The target was an SprT-like domain-containing protein from Flavobacteriales, possibly just one domain of it: MDQNIATYIPEAAQGQIHTLLNDKDLQITVKKDRKTRHGDYRKLKNGGHQITVNASLNPCRFLVTLLHEIAHYHAYQFYGNGIKPHGLEWKQMFQKVLVPGVSRDA

The starting binder was a nanobody (VHH): QVQLQESGGGLVQAGSSLRLACAATGSISEFRVVGWYRQAPGKQRGMVAIIFRGGLTIYADSVKGRFTISRDNAKNTVYLQMNSLKPEDTATYYCHAKKPRGGDDYGDLEDYWGQGTQVTVSS

Computed backbone of the complex, before any changes:
């Protein structure tokens, strides 16, 4: 995991993010200035998982981007490989990861 | 290969607490998701609480604030602490786990279920 993830997000979110990323199979990497995307999630060949987020984002945008990618990881863990990237499964997970008042209607 | 065995169910009065345990063969660290579902007579089985390998927990709205899921990897056991029990919580409670087929992190997920333990809450 990138050692300085906490310095990129608002202080108020650091505890929640620490809990969500407490998984030795999940790597978080902060990237310099990519042109095509602010973050991504991928499954690694060795069986691990990687999230990347651009370093240049302001703290709020960094947090939202990170949560977006965290939702992909947990959607895979719950639903498996056969889901659409931004389908209902991802949306339900994103709501539960991002917003304390989780919607049951999804 | 994977076997799940629930314990801790019983008959209690409303307002009481119970702690369910789900013991697994093998290592629970291999499960992507583990949790508890329940089924009352005439109803479909529904999610009560789940915990992901990384520690994220999700609860049904009806139990939020009253139930707590946890796991102890050293004891190979997942717990459901149920406080402030209501008659509506009466059901058979099933332990459930999701694990990739074989050792491949990208494989299809397989579901494993315990036999269930009865929880009955009288008013």
């Amino acid at each position: 995991m990138d050692q300085n993830i906490a310095t990129y997000i608002p202080e108020a979110a650091q505890g929640q993010i620490h809990t969500l990323l407490n998984d030795k199979d999940l790597q978080i990497t902060v990237k310099k200035d990519r042109k095509t995307r602010h973050g991504d999630y991928r499954k690694l060949k060795n069986g691990g998982h990687q999230i990347t987020v651009n370093a240049s984002l302001n703290p709020c945008r960094f947090l939202v981007t990170l949560l977006h990618e965290i939702a992909h990881y947990h959607a895979y863990q719950f639903y498996g490989n056969g889901i659409k990237p931004h389908g209902l499964e991802w949306k339900q997970m994103f709501q539960k990861v991002l917003v304390p008042g989780v919607s049951r209607d999804a | 290969q994977v076997q799940l065995q629930e314990s801790g169910g019983g008959l209690v009065q409303a307002g009481s607490s119970l702690r369910l345990a789900c013991a697994a063969t093998g290592s629970i660290s291999e499960f992507r998701v583990v949790g508890w579902y329940r089924q009352a007579p005439g109803k479909q089985r529904g999610m009560v609480a789940i915990i992901f390998r990384g520690g994220l927990t999700i609860y049904a709205d009806s139990v939020k604030g009253r139930f707590t899921i946890s796991r102890d990897n050293a004891k190979n056991t997942v717990y459901l602490q149920m406080n402030s029990l209501k008659p509506e919580d009466t059901a058979t409670y099933y332990c459930h786990a999701k694990k990739p087929r074989g050792g491949d992190d990208y494989g299809d997920l397989e579901d494993y279920w315990g036999q269930g333990t009865q929880v009955t809450v009288s008013s």

The site centred on a helical patch of the target containing His74, Gln77, Phe78 and Met93. The binder's Phe52 lay across this patch, flanked by Arg32, Val33, Ile50, Leu56, Ile58 and Lys98. Binder Arg53 formed salt bridges with target Asp23 and Asp25, while binder Tyr106 reached the strand and loop residues between target Lys43 and Gly48.

Every statement about binding here rests on computed assessments of predicted structures, with nothing measured. Numbering runs sequentially along each chain and follows no antibody scheme.

## Variant 1: Gly107Gln

Binder Gly107, in CDR3, only grazed target Tyr76 and Asn81. Introduced into the starting design, Gly107Gln had no clear effect on predicted binding and was dropped. The glutamine merely brushed Asn81, apparently finding no useful partner for its amide.

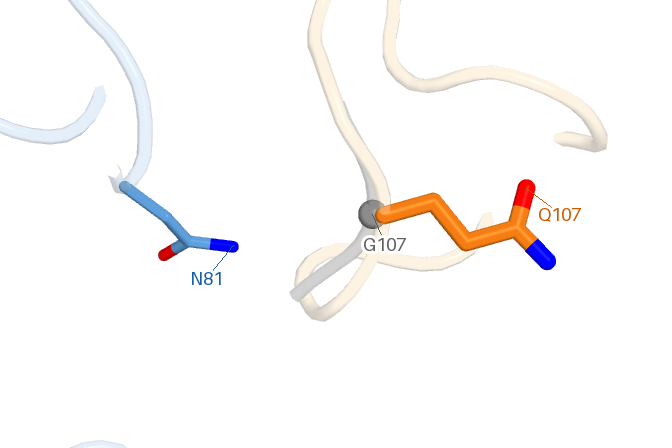
Gly107Gln beside target Asn81, with the old side chain in gray, the new one in orange and the target's residues in blue. These views use one predicted model apiece and draw its polar contacts as dashes; a bond that most other predictions lack is treated as absent in the text.

## Variant 2: Lys99Arg

Binder Lys99, also in CDR3, had no lasting contact with the target. With Lys99Arg present, the predicted grip held level, so lysine stayed. Arginine kept the positive charge and likewise did not engage the target.

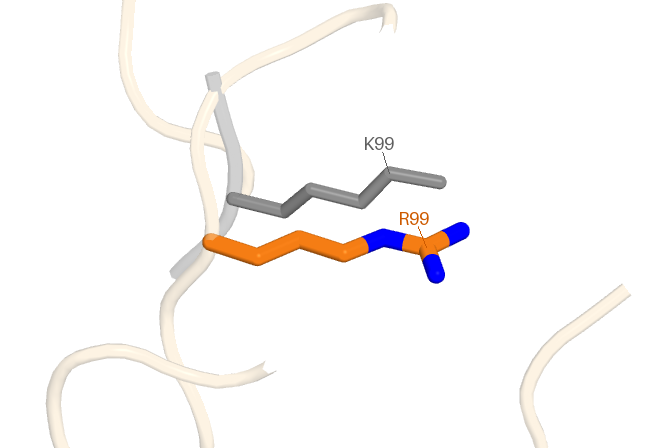
Lys99Arg, with no target residue near enough to draw.

## Variant 3: Gly54Ala

Gly54Ala added a methyl group in CDR2, where glycine lightly touched target Thr19, Asn22 and Asp23. Judged against the current lead, still the starting design, the modelled hold was looser. The variant could not be placed reliably on the target, and glycine was kept. Space may have been tight, or the loop may have needed glycine's backbone freedom.

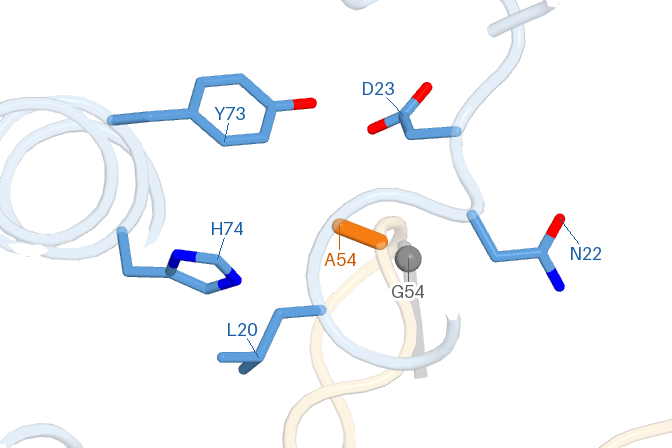
Gly54Ala among target Leu20, Asn22, Asp23, Tyr73 and His74.

## Variant 4: Gly54Tyr

Gly54Tyr put a large ring at the same binder position, next to target Thr19, Asn22 and Asp23. It seemed from the prediction that this variant bound less strongly than the current lead. No dependable binding mode emerged, and it was discarded. Since small and large replacements both lost ground, having any side chain here may have been the problem.

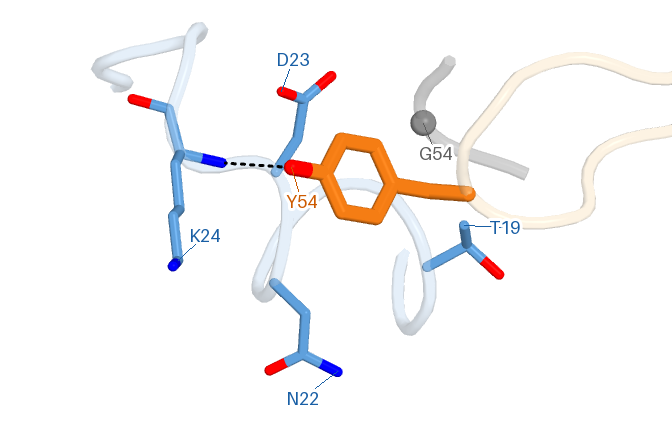
Gly54Tyr with target Thr19, Asn22, Asp23 and Lys24.

## Variant 5: Leu56Phe

Binder Leu56, in CDR2, rested against target Leu20 and His74. When introduced, Leu56Phe improved predicted binding, and the variant became the current lead.

Phenylalanine kept those contacts and also reached target Lys96 and Val97. Its broader ring probably covered more of the nonpolar surface along these helices, to which a lysine's hydrocarbon stem can contribute. Elsewhere, the backbone of binder Tyr106 gained a hydrogen bond to target Tyr76.

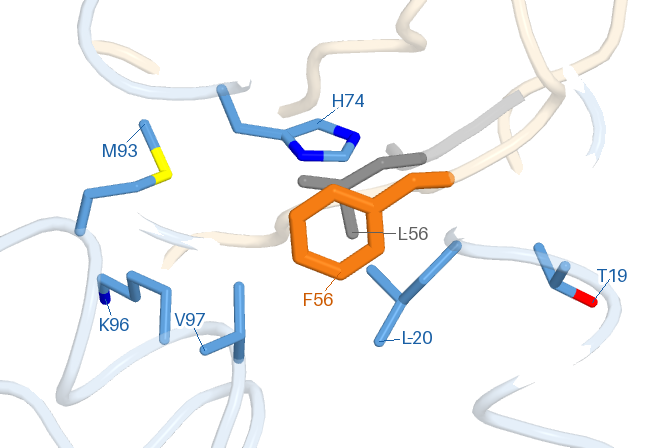
Leu56Phe with target Thr19, Leu20, His74, Met93, Lys96 and Val97.

## Variant 6: Arg32Tyr

Binder Arg32, in CDR1, lay against target Gln77. With Arg32Tyr in place, the hold was expected to stay about the same, and arginine was retained. Tyrosine touched target Tyr76 as well as Gln77, and binder Asp105 no longer sat near the like charge of target Asp25. However, binder Tyr106 lost a hydrogen bond to the target's Leu44 backbone, so gains and losses may have cancelled.

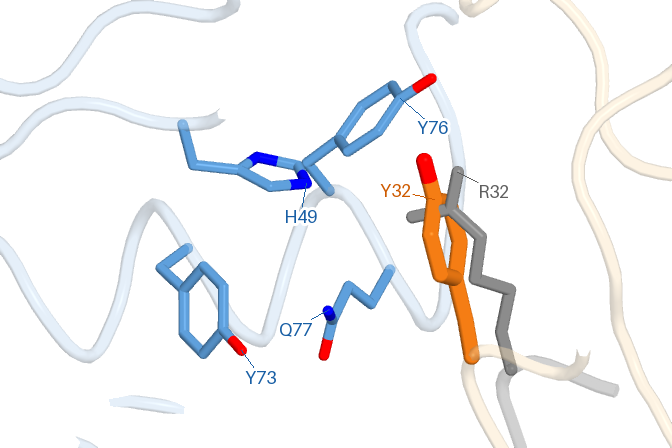
Arg32Tyr near target His49, Tyr73, Tyr76 and Gln77.

## Variant 7: Tyr59Phe

Tyr59Phe removed the hydroxyl from a CDR2 residue that just skimmed target Lys96. Compared with the current lead, the computed hold was neither firmer nor looser, so tyrosine remained. Phenylalanine made no persistent contact, suggesting a peripheral position. The backbone hydrogen bond from binder Tyr106 to target Tyr76 disappeared at no evident cost.

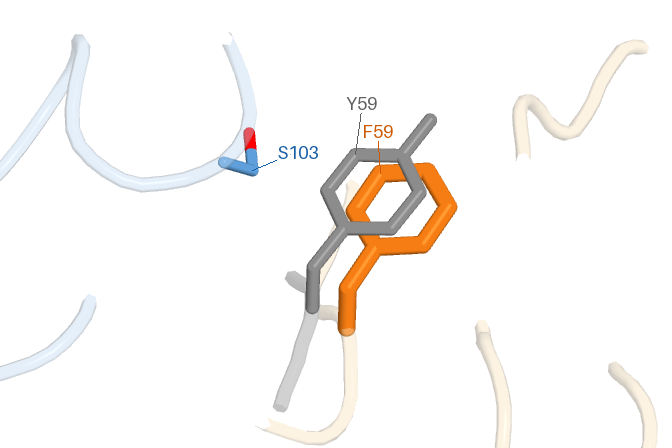
Tyr59Phe with target Ser103.

## Variant 8: Phe52Leu

Binder Phe52, in CDR2, sat against target His74, Gln77, Phe78 and Met93. In the model, the Phe52Leu variant appeared to bind far less strongly than the current lead and was rejected. Its position on the target became uncertain. Leucine is hydrophobic too, but probably could not replace a broad, flat ring among these side chains.

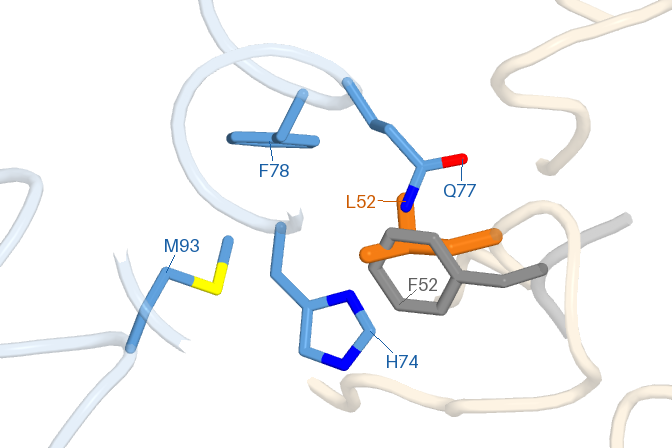
Phe52Leu with target His74, Gln77, Phe78 and Met93.

## Variant 9: Pro100Phe

Binder Pro100, in CDR3, made no sustained target contact. Introducing Pro100Phe strengthened predicted binding, and it joined Leu56Phe in the current lead.

The new ring settled against target Tyr76. Binder Arg32 gained a hydrogen bond to target Gln77, and binder Asp105 met target Asp25 and Gly47. Some contacts went, including binder Val33 with target Gln77 and binder Ile58 with target Met93. The aromatic pairing plausibly drove the gain, though removing proline may also have let the loop adjust.

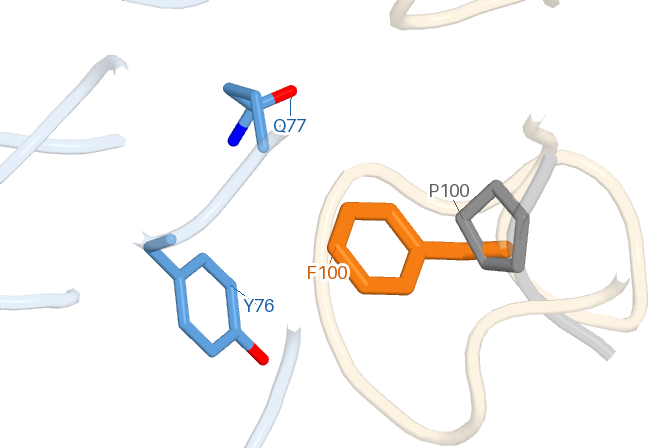
Pro100Phe beside target Tyr76 and Gln77.

## Variant 10: Ile50Phe

Binder Ile50, in CDR2, leaned on target Phe78. With Ile50Phe present, the hold was predicted to loosen, so isoleucine stayed. The ring still met Phe78, and binder Thr57 gained hydrogen bonds to the backbone of target Gly101 and Val102. Meanwhile, binder Asp105 lost its packing against target His49, as did binder Tyr106 against target Tyr76. The extra bulk may have shifted this particular design at CDR3's expense.

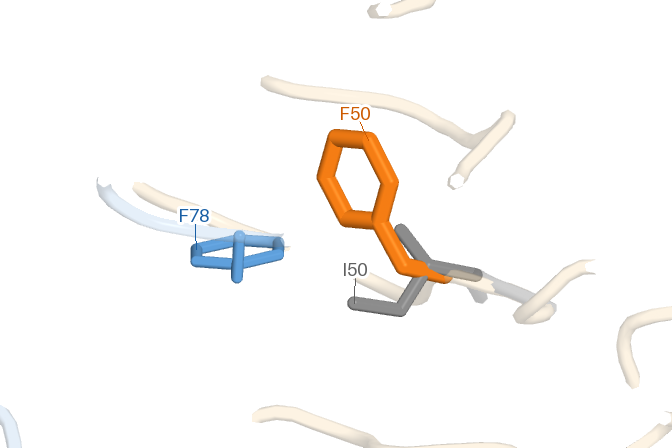
Ile50Phe beside target Phe78.

## Variant 11: Glu30Thr

Glu30Thr removed a negative charge from a CDR1 position with no regular target partner. Set against the current lead, the predicted grip was about equal, and the substitution was left out. Threonine also stayed clear of the target, which probably explained the indifference, although binder Asp105 lost touch with target Gly47.

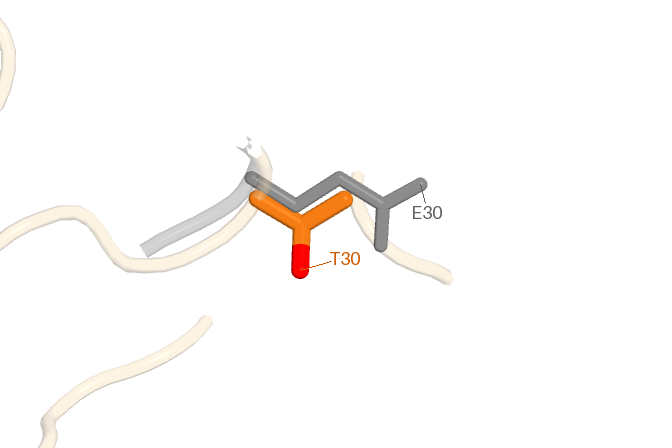
Glu30Thr, with no target residue within drawing range.

## Variant 12: Phe52Pro

Phe52Pro replaced the binder ring that contacted target His74, Gln77, Phe78 and Met93. The computation suggested much weaker binding than for the current lead, and the variant was set aside. No trustworthy arrangement of the complex emerged. Losing the aromatic surface was the likely cause, perhaps compounded by proline's backbone constraints.

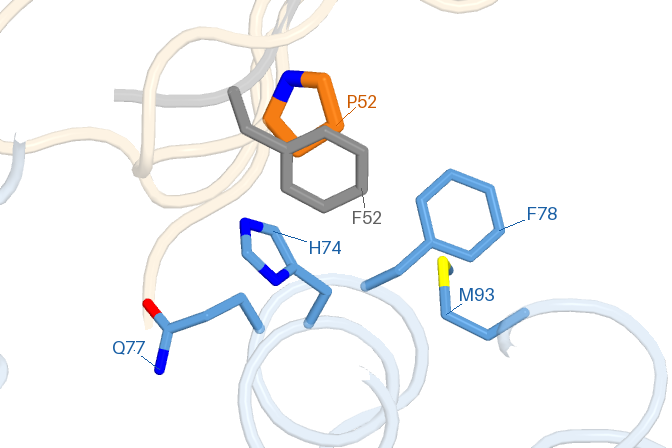
Phe52Pro laid onto the earlier design's pose, with target His74, Gln77, Phe78 and Met93.

## Variant 13: Phe52Val

Phe52Val put a short, branched side chain where the same ring met target His74, Gln77, Phe78 and Met93. In this binder, it severely impaired predicted binding and was not kept. The variant had no convincing placement, presumably because valine could not span the patch.

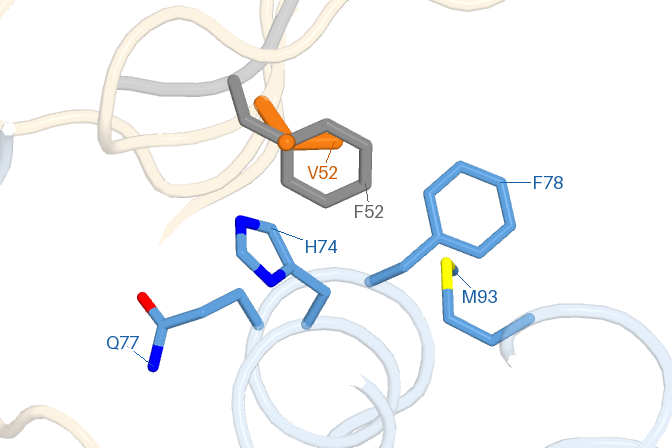
Phe52Val overlaid on the earlier design's pose, with target His74, Gln77, Phe78 and Met93.

## Variant 14: Phe52Leu

Phe52Leu came up again, now in a binder carrying Phe100, at the position facing target His74, Gln77, Phe78 and Met93. With leucine there, the modelled hold loosened sharply, and Phe52 was retained. The binding mode was again unresolved, so the added CDR3 contact apparently could not compensate for the central ring.

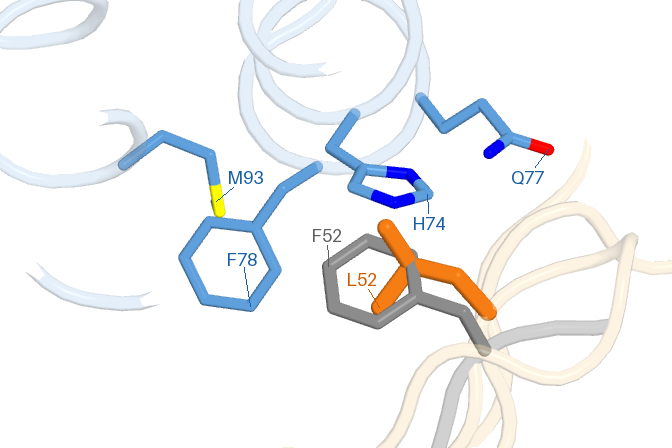
Phe52Leu among target His74, Gln77, Phe78 and Met93.

## Variant 15: Asp104Thr

Asp104Thr neutralised a CDR3 residue that had no stable target contact. Judged against the current lead, the predicted hold was firmer, and the substitution was carried forward with Leu56Phe and Pro100Phe.

Threonine did not engage the target either, so direct contacts did not explain the gain. Binder Val33 and Ile58 regained target Gln77 and Met93, respectively, and binder Asp105 moved its packing from target His49 to Gly48. An indirect effect of loop shape or charge seemed plausible.

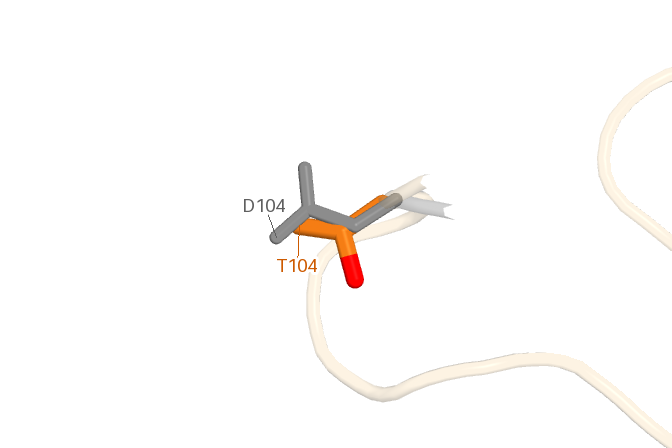
Asp104Thr, with no target residue close enough to show.

## Variant 16: Ile50Phe

Ile50Phe was repeated with Thr104 in the binder, again replacing the isoleucine beside target Phe78. This variant seemed, as modelled, to bind about as strongly as the current lead and was not adopted. The ring kept the Phe78 contact, and the backbone of binder Tyr59 gained a hydrogen bond to target Lys96, but binder Val33 and Arg53 lost some packing. The cost of bulk here apparently depended on the surrounding design.

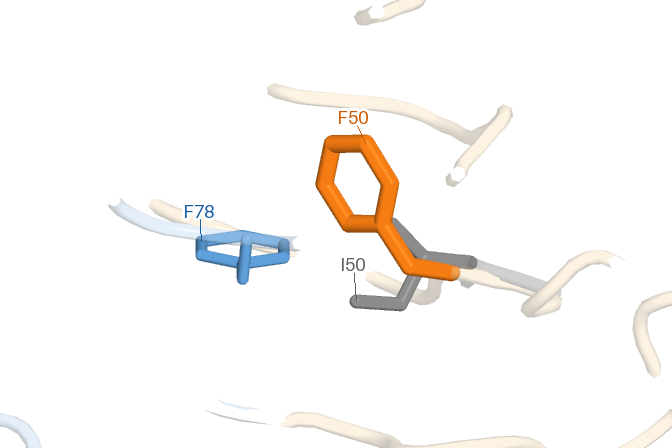
Ile50Phe with target Phe78.

## Variant 17: Lys99Arg

Binder Lys99 still lacked a consistent target partner. Introduced into the updated CDR3, Lys99Arg left predicted binding essentially unchanged, and lysine stayed. Arginine found no partner either, which probably made the two interchangeable.

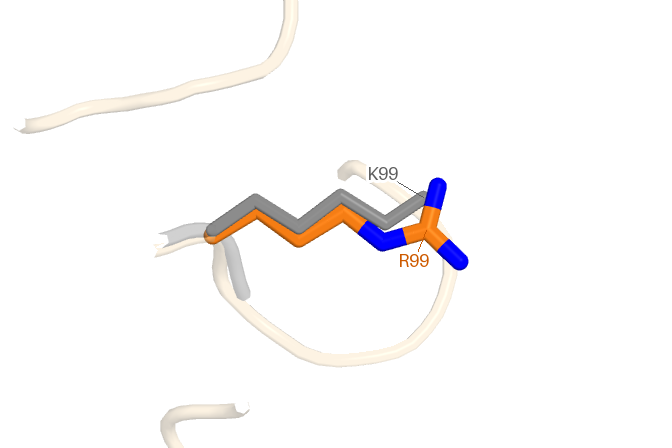
Lys99Arg, without any target residue near enough to appear.

## Variant 18: Phe100Val

Binder Phe100 by now lay against target Tyr76 and Gln77. With Phe100Val present, the computed hold slackened, so the ring was kept. Valine only grazed Tyr76, and binder Asp105 lost its contacts with target Gly48, though binder Asp108 gained a hydrogen bond to target Asn81. This suggested that phenylalanine's reach mattered beyond simply removing proline.

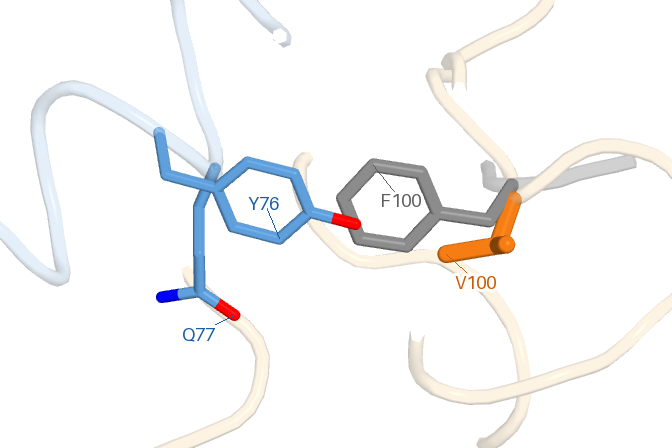
Phe100Val beside target Tyr76 and Gln77.

## Variant 19: Tyr106Thr

Binder Tyr106, in CDR3, nestled among target Lys43, Gly47, His49 and Tyr76 and hydrogen-bonded to the backbone of target Leu44 and Lys45. Relative to the current lead, Tyr106Thr gave a looser predicted hold and was dropped.

Threonine made only a backbone hydrogen bond to target Asn81. Its CDR3 neighbours picked up contacts, but binder Arg53 lost its salt bridge to target Asp23. Threonine has a hydroxyl too, but probably lacked the length to deliver it and the ring to fill the space.

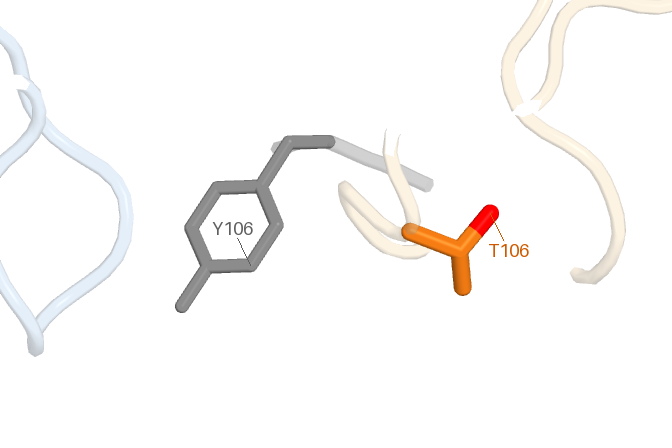
Tyr106Thr with the old binder laid onto the new pose and no target residue close enough to draw.

## The resulting design

The best design carried Leu56Phe, Pro100Phe and Asp104Thr, and was predicted to bind far better than the start, with a confidently modelled interface.

Its sequence was: QVQLQESGGGLVQAGSSLRLACAATGSISEFRVVGWYRQAPGKQRGMVAIIFRGGFTIYADSVKGRFTISRDNAKNTVYLQMNSLKPEDTATYYCHAKKFRGGTDYGDLEDYWGQGTQVTVSS

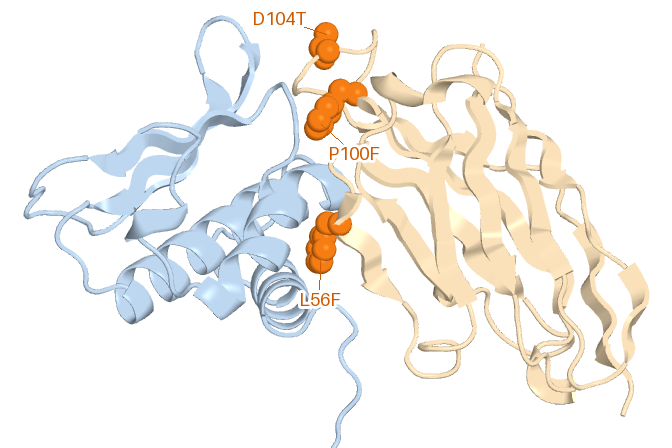
The whole final complex, with the target in pale blue, the binder in pale orange and the side chains that differ from the start as orange spheres.

The predictions favored aromatic side chains at the binder's main contact positions. Phe52 mattered most among those tested, covering target His74, Gln77, Phe78 and Met93. Binder Phe56 extended that cover to target Leu20, Lys96 and Val97, binder Phe100 met target Tyr76 and Gln77, and binder Tyr106 combined packing with hydrogen bonds to the target's backbone. Threonine was preferred to aspartate at binder position 104, seemingly indirectly. Binder Arg53 complemented target Asp23 and Asp25, although it was never varied.

In the binder, the predictions argued against smaller, nonaromatic residues at 52, 100 and 106, and against adding a side chain at Gly54, whose backbone hydrogen-bonded to target Asn22 in the final model. The substitutions tried at 30, 32, 59, 99 and 107 offered no clear gain. Nor were rings favored everywhere: at position 50, phenylalanine at best matched isoleucine.